# Nanobody variants against an ANTAR domain-containing protein

Target, an ANTAR domain-containing protein from Mycobacteriaceae: MAEEIRQLQRALETRDVIGQAKGMLMERFDIDAAAAFDLQVRLSQTLSTPLAEPAHKLIQIDHPNR
Starting nanobody, numbered sequentially along the chain: QVQLVESGGGLVQAGGSLRLSCAASGFTVIYYYMHWYRQAPGKEREWVAAIEPLSDDTHYADSVKGRFTISRDNAKNTVYLQMNSLKPEDTAVYYCNVDGPDDDDPGATYWGQGTQVTVSA

The predicted pose of the binder on its target:
Amino acid sequence: MAEEIRQLQRALETRDVIGQAKGMLMERFDIDAAAAFDLQVRLSQTLSTPLAEPAHKLIQIDHPNR
Amino acid sequence: QVQLVESGGGLVQAGGSLRLSCAASGFTVIYYYMHWYRQAPGKEREWVAAIEPLSDDTHYADSVKGRFTISRDNAKNTVYLQMNSLKPEDTAVYYCNVDGPDDDDPGATYWGQGTQVTVSA
Repeated sequence: MAEEIRQLQRALETRDVIGQAKGMLMERFDIDAAAAFDLQVRLSQTLSTPLAEPAHKLIQIDHPNR
Repeated sequence: QVQLVESGGGLVQAGGSLRLSCAASGFTVIYYYMHWYRQAPGKEREWVAAIEPLSDDTHYADSVKGRFTISRDNAKNTVYLQMNSLKPEDTAVYYCNVDGPDDDDPGATYWGQGTQVTVSA
């Protein structure tokens, strides 16, 4: 019960962060949503990190005091 | 504890179809991004498709868009890749992948052993 709620909350947070990074990439580079998601996957693969990690770093680059 | 097991690969003629399965254990697939990757001999591993947690939203590499479909069966804790209109360039070992399912090591990603797909001309 508590673990299931925690997993749900984490899943929602991960989707939110990846969506924020996607939107930022779409606007900054004038690319569509598919290309923005593909960039995030490529970064995750290159860095050998979960998909959310590059998304967090991309948001920090755009808003460095976050 | 976290384990991914791919199956369903094989030899198929160009234009044919295969369905790959990825049976997961140690975590619940609906809560994580699940991915398919592929790797041809001597090449770098290439991302193919993803399915989002908590939804049916999917993403595809341009090279497979319109031909491949990723899906999830939550009752079986299994992710699928339906591959249609197969081409010789789709020949590769296909891997299932999950990001961060271990609370003790949230930076870790996990991979299956892979299943071979061979598409003959």

The structures and outcomes described here were all computed, not measured.

1. The first variant carried the edit p.Leu54Phe, in CDR2 of the binder. It was computed to be strongly unfavorable, and the starting design remained the parent sequence. Leu54 had sat against Leu8, Ala11 and Leu12 of the target, a greasy patch on a helix. The model could not place Phe54 reliably, so its new contacts cannot be read. A likely reason is size: the bulkier aromatic ring may not fit where the leucine did.

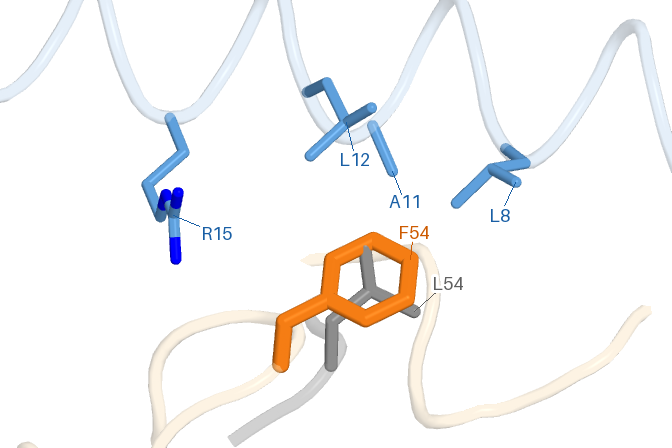
Close-up of p.Leu54Phe with the old side chain in gray, the new one in orange and target residues Leu8, Ala11, Leu12 and Arg15 in blue. Dashes in these pictures mark polar contacts in a single prediction; the description keeps to bonds found in a majority of the models.

2. The next edit was p.Asp99Asn, in CDR3. Predicted affinity was essentially unchanged, so the parent sequence stayed as it was. Asp99 had touched target Pro50 and used its side chain to hydrogen-bond the backbone of target Leu51. Asn99 kept both contacts, which probably explains the neutral result: it is nearly the same size and still polar. Two contacts elsewhere, from binder Arg45 to target Gln45 and from binder Thr109 to Pro50, disappeared without visible cost.

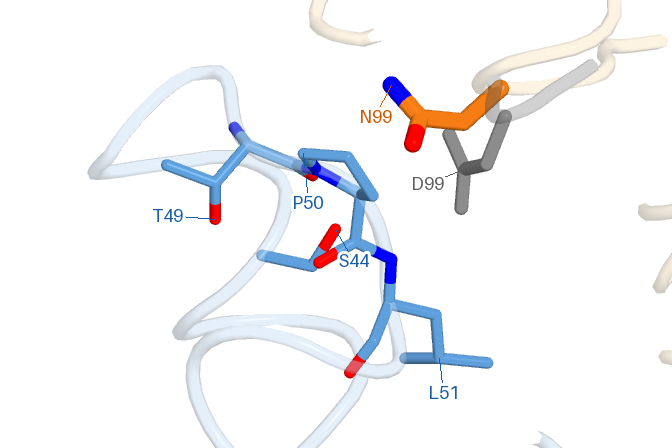
Close-up of p.Asp99Asn beside target residues Ser44, Thr49, Pro50 and Leu51.

3. This variant combined p.Ala50Ile in CDR2 with p.Asp103Tyr in CDR3. The calculation neither favored nor disfavored the pair, and the parent sequence was kept. Ala50 had touched target Phe37; the larger Ile50 reached Val41 as well. Asp103 had formed salt bridges with target Arg6 and Arg10, whereas Tyr103 only rested against Arg6. Binder Trp47 also lost its contact with Phe37. Added hydrophobic contact may have offset the lost charge pairing, but the edits were not separated.

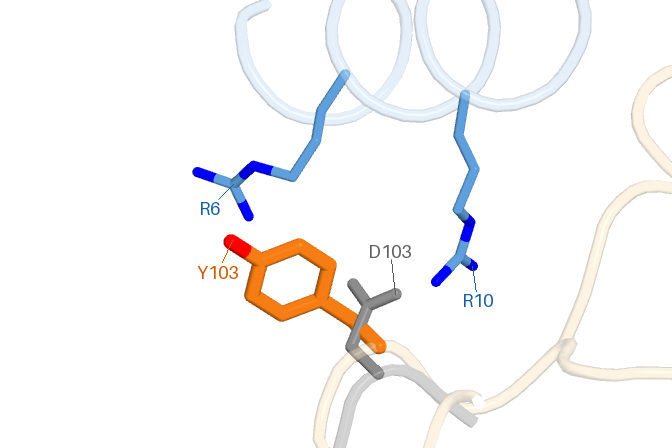
Close-up of p.Asp103Tyr, from the variant that also carried p.Ala50Ile, beside target residues Arg6 and Arg10.

4. In CDR2, the edit p.Pro53Val was disfavored by the calculation, and the parent sequence was unchanged. Pro53 had lain against target Arg15 and hydrogen-bonded it through its own backbone. Val53 had no dependable modelled placement, so whether those contacts survived is unknown. Proline is more rigid than valine, and losing that rigidity may have loosened the loop.

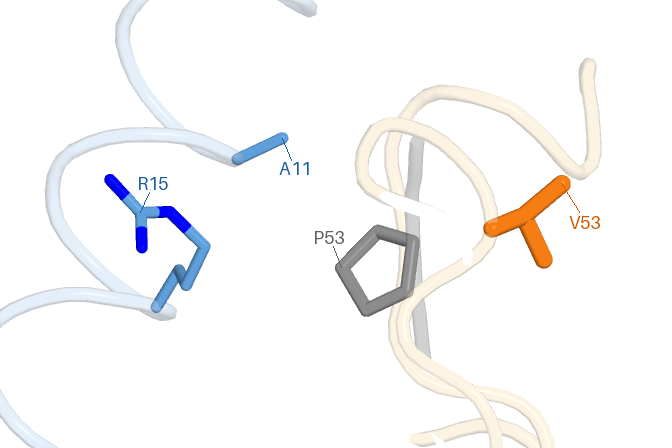
Close-up of p.Pro53Val beside target residues Ala11 and Arg15.

5. The edit p.Tyr31Ala, in CDR1, came next. Predicted affinity decreased, so the edit was not carried forward. Tyr31 had covered target Gln7, Leu8 and Ala11, next to the patch used by binder Leu54. The position of Ala31 was too uncertain to read its contacts. The probable cause is lost surface, since alanine has no ring with which to cover these residues.

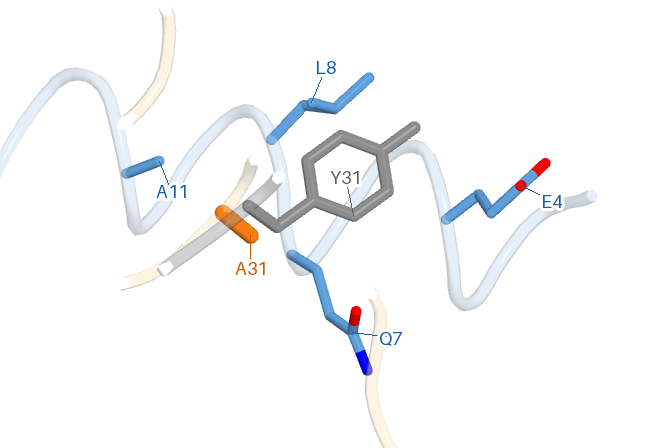
Close-up of p.Tyr31Ala beside target residues Glu4, Gln7, Leu8 and Ala11.

6. Two edits were made together here, p.Leu54Phe in CDR2 and p.Asp103Glu in CDR3. The combination was computed to be strongly unfavorable, and the parent sequence stayed in place. Leu54 had touched target Leu8, Ala11 and Leu12, and Asp103 had paired with Arg6 and Arg10. Neither replacement was placed with confidence. Because p.Leu54Phe alone had already brought a large predicted loss, this result says little about glutamate at 103, which keeps the negative charge on a longer side chain.

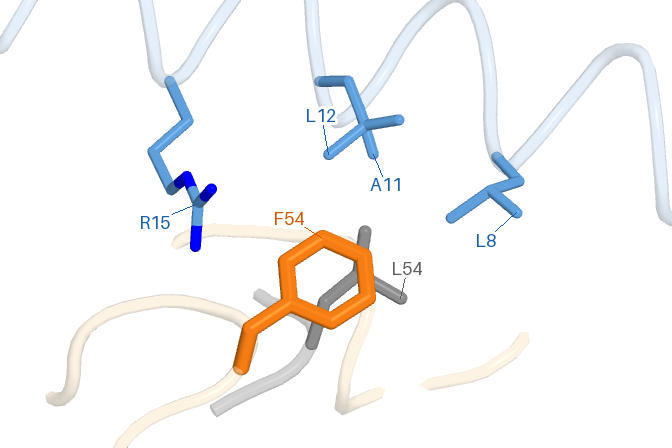
Close-up of p.Leu54Phe, from the variant that also carried p.Asp103Glu, beside target residues Leu8, Ala11, Leu12 and Arg15.

7. This variant paired p.Ala50Val in CDR2 with p.Asp99Leu in CDR3. It was computed to be unfavorable, leaving the parent sequence as before. Ala50 had touched target Phe37, while Asp99 had met Pro50 and hydrogen-bonded the backbone of Leu51. The model settled on no clear position for either new side chain. Leucine cannot make that side-chain hydrogen bond, which may account for some of the loss, but the share due to Val50 is unknown.

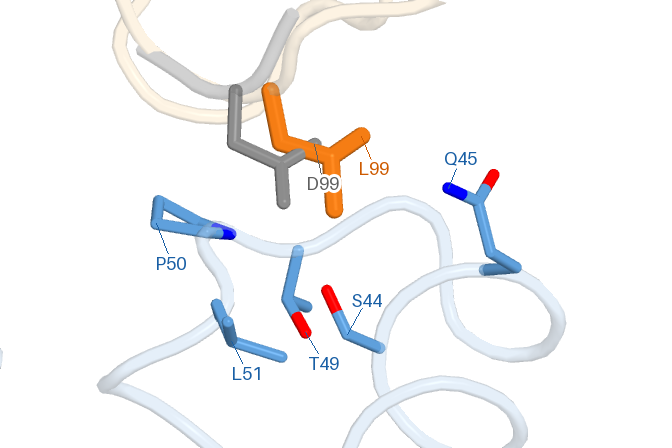
Close-up of p.Asp99Leu, from the variant that also carried p.Ala50Val, beside target residues Ser44, Gln45, Thr49, Pro50 and Leu51.

8. Position 31 in CDR1 was edited again, this time as p.Tyr31Val. Predicted affinity decreased sharply, and the parent sequence was retained. The tyrosine's contacts with target Gln7, Leu8 and Ala11 were replaced by an uncertain pose. Like alanine, valine lacks the broad aromatic face of tyrosine, a plausible reason for the loss. The contacts do not explain why valine fared worse than the smaller alanine.

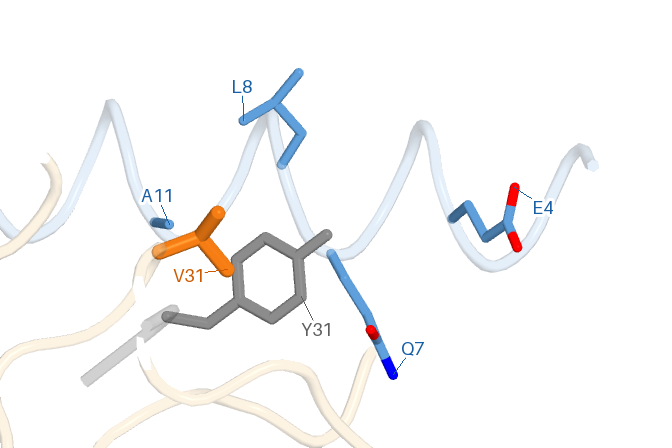
Close-up of p.Tyr31Val beside target residues Glu4, Gln7, Leu8 and Ala11.

9. The edit p.Asp99Lys, in CDR3, was disfavored by the calculation and was not kept. Asp99 had touched target Pro50 and bonded through its side chain to the backbone of Leu51. Lys99 could not be placed reliably. It is longer than aspartate and carries the opposite charge, and either change could have disturbed this close polar contact.

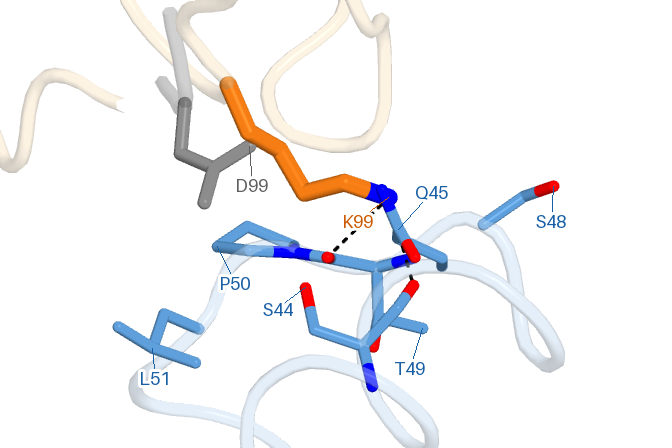
Close-up of p.Asp99Lys beside target residues Ser44, Gln45, Ser48, Thr49, Pro50 and Leu51.

10. Further along CDR3, the edit was p.Pro106Phe. It was computed to be favorable, and the variant became the new parent sequence. Pro106 had made only marginal contact with target Pro50. Phe106 instead lay against target Glu53 and His56. The likely gain is contact area, since the large aromatic ring reached residues that proline had left uncovered.

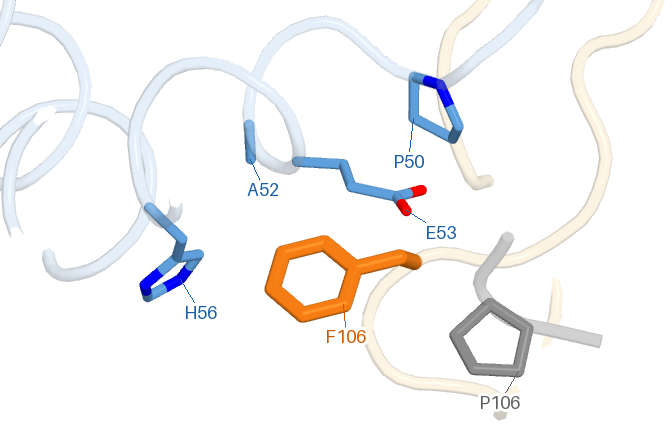
Close-up of p.Pro106Phe beside target residues Pro50, Ala52, Glu53 and His56.

11. From that parent, p.His35Ile in CDR1 was combined with p.Phe106Leu in CDR3. Predicted affinity increased greatly, and this variant became the parent sequence. Residue 35 had only grazed target Leu51, and still did as isoleucine. Leu106 gave up the contacts with Glu53 and His56 and had no stable target contact. Elsewhere, binder Trp47 gained a hydrogen bond to target Asp38, and binder Glu52 settled against target Arg15. The improvement may therefore have come through the binder's own packing, though this variant alone could not divide the credit.

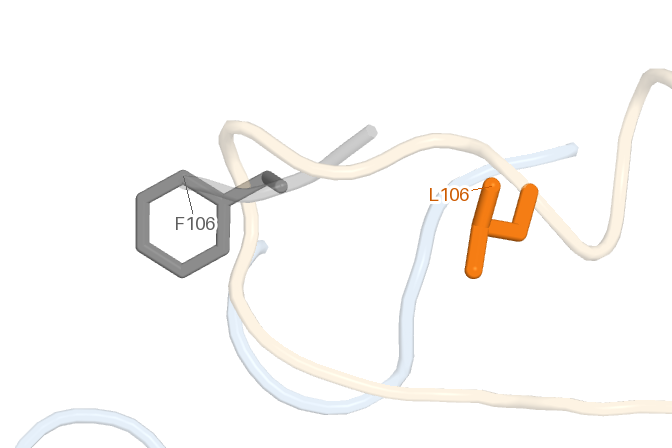
Close-up of p.Phe106Leu, from the variant that also carried p.His35Ile, with the old binder laid onto the new pose and no target residue close enough to be drawn.

12. The edit p.His59Trp, in CDR2, was computed to be neutral, so the parent sequence did not change. His59 had touched only target Phe37. Trp59 spread over Lys22, Ala33, Ala34 and Phe37, and binder Glu52 gained a salt bridge with Lys22. These additions brought no predicted benefit. The contacts do not show what offset them.

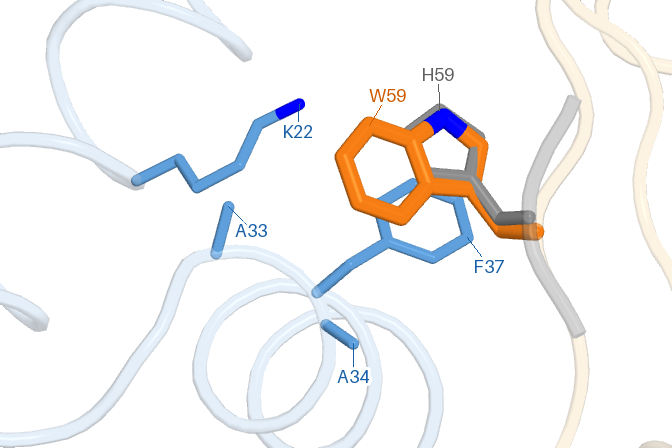
Close-up of p.His59Trp beside target residues Lys22, Ala33, Ala34 and Phe37.

13. The edit p.Leu106Phe restored phenylalanine at this CDR3 position while leaving Ile35 in place. It was computed to be unfavorable, and Leu106 stayed in the parent sequence. Neither side chain held a steady contact with the target; the only listed change was a contact between binder Tyr33 and target Thr14. This comparison isolated position 106 and favored leucine there when residue 35 was isoleucine. The smaller side chain may suit the loop better, but target contacts do not settle the matter.

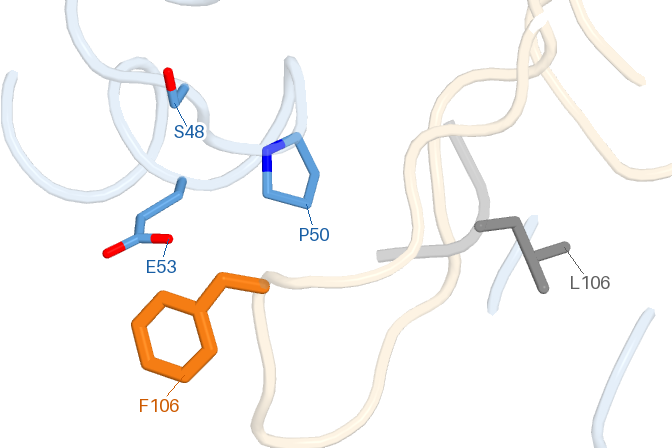
Close-up of p.Leu106Phe, with the old binder laid onto the new pose, beside target residues Ser48, Pro50 and Glu53.

14. This variant joined p.Tyr31Phe in CDR1 to p.Asp99Ala in CDR3. It was strongly disfavored by the calculation, and the parent sequence was kept. Phe31 still covered target Gln7, Leu8 and Ala11, as Tyr31 had. Ala99 touched Leu51 but lost both the contact with Pro50 and the hydrogen bond to the backbone of Leu51. Binder Glu52 also left target Arg15. The missing hydrogen bond is a plausible contributor, although loss of the tyrosine hydroxyl cannot be excluded.

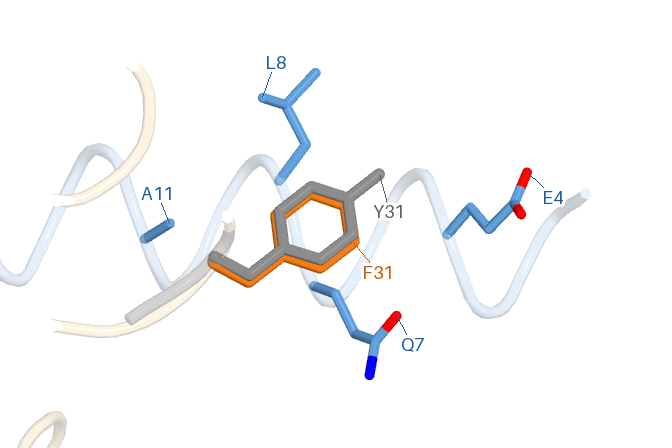
Close-up of p.Tyr31Phe, from the variant that also carried p.Asp99Ala, beside target residues Glu4, Gln7, Leu8 and Ala11.

15. The edit p.Asp99Glu was made in CDR3. Predicted affinity decreased sharply, so Asp99 was retained. Glu99 kept the contact with target Pro50 and the hydrogen bond to the backbone of Leu51, but no longer packed against Leu51 itself. Nearby, binder Pro101 lost Arg10, binder Asp102 lost Ala52 and Glu53, and binder Asp103 came close to the like charge of target Glu3. The extra length of glutamate probably shifted the loop.

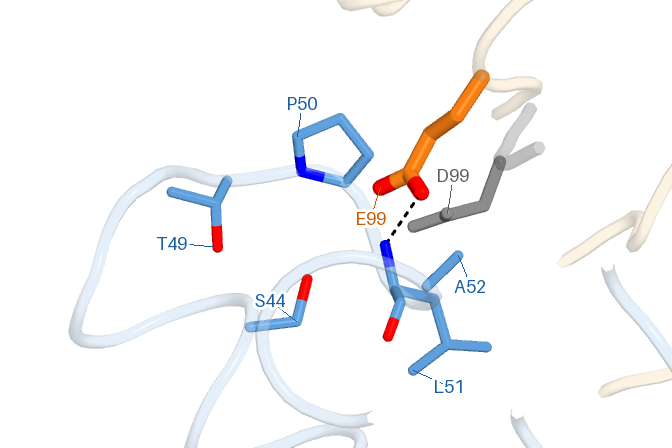
Close-up of p.Asp99Glu beside target residues Ser44, Thr49, Pro50, Leu51 and Ala52.

16. In CDR1, the edit p.Tyr33Met was computed to be unfavorable and was not carried forward. Tyr33 had touched target Arg15, Ile18, Phe37 and Leu51. Met33 kept the three hydrophobic neighbors but lost Arg15. Contacts from binder Glu52, Pro101 and Asp102 were lost as well. Methionine is hydrophobic but has neither ring nor hydroxyl, which may make it a poorer partner for this mixed surface.

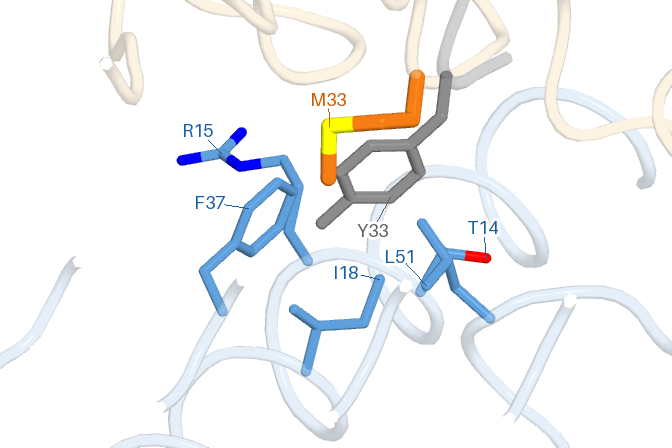
Close-up of p.Tyr33Met beside target residues Thr14, Arg15, Ile18, Phe37 and Leu51.

17. Here p.Pro53Gln in CDR2 was combined with p.Gly100Ser in CDR3. The pair was computed to be strongly unfavorable, and the parent sequence stood. Gln53 kept the backbone hydrogen bond to target Arg15 and added side-chain hydrogen bonds to Thr14 and the backbone of Ala11, while Ser100 rested on Pro50. Against that, binder Tyr33 lost Arg15, Pro101 lost Arg10 and Asp102 lost Ala52. One possible reason is that a flexible glutamine is costlier to hold in place than a rigid proline, but the edits were not separated.

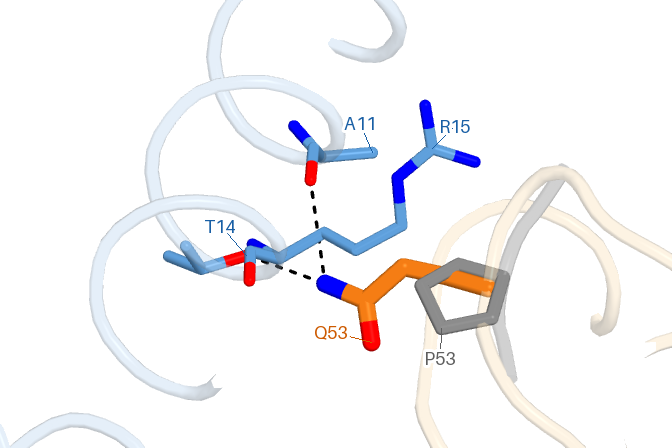
Close-up of p.Pro53Gln, from the variant that also carried p.Gly100Ser, beside target residues Ala11, Thr14 and Arg15.

The best design overall was variant 11, which differs from the starting nanobody by p.His35Ile and p.Pro106Leu. Its predicted affinity was far better than that of the start, with moderate confidence in the modelled interface.

Final design: QVQLVESGGGLVQAGGSLRLSCAASGFTVIYYYMIWYRQAPGKEREWVAAIEPLSDDTHYADSVKGRFTISRDNAKNTVYLQMNSLKPEDTAVYYCNVDGPDDDDLGATYWGQGTQVTVSA

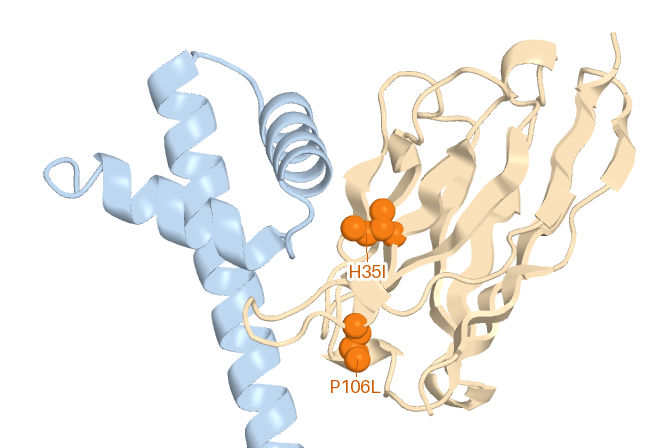
The whole final complex, with the target in pale blue, the binder in pale orange and the side chains that differ from the start as orange spheres.

The predictions favor a binder that lays hydrophobic and aromatic side chains along the target's helices and places a short polar group near Pro50 and Leu51. At position 54, leucine suited the patch of Leu8, Ala11 and Leu12, and phenylalanine should be avoided. Position 31 called for a broad aromatic: alanine and valine both lost, while phenylalanine was tried only alongside p.Asp99Ala and remains unresolved. Tyrosine was preferred to methionine at 33.

Position 99 needed a compact side chain able to hydrogen-bond the backbone of Leu51. Aspartate served, and asparagine matched it in the starting design; lysine and the longer glutamate did not, and leucine and alanine fell within losing pairs. Proline was the safest choice at 53, although the glutamine result was shared with p.Gly100Ser. Leucine was favored at 106 with Ile35 present, but the separate value of Ile35 was never tested.

Acidic residues at 102 to 104 lie near a basic stretch that includes Arg10, yet replacing Asp103 with tyrosine, alongside p.Ala50Ile, cost nothing visible. Position 59 accepted tryptophan without gain. More contacts did not by themselves mean better predicted affinity, so an edit here is best judged also by whether it leaves the neighboring loop contacts undisturbed.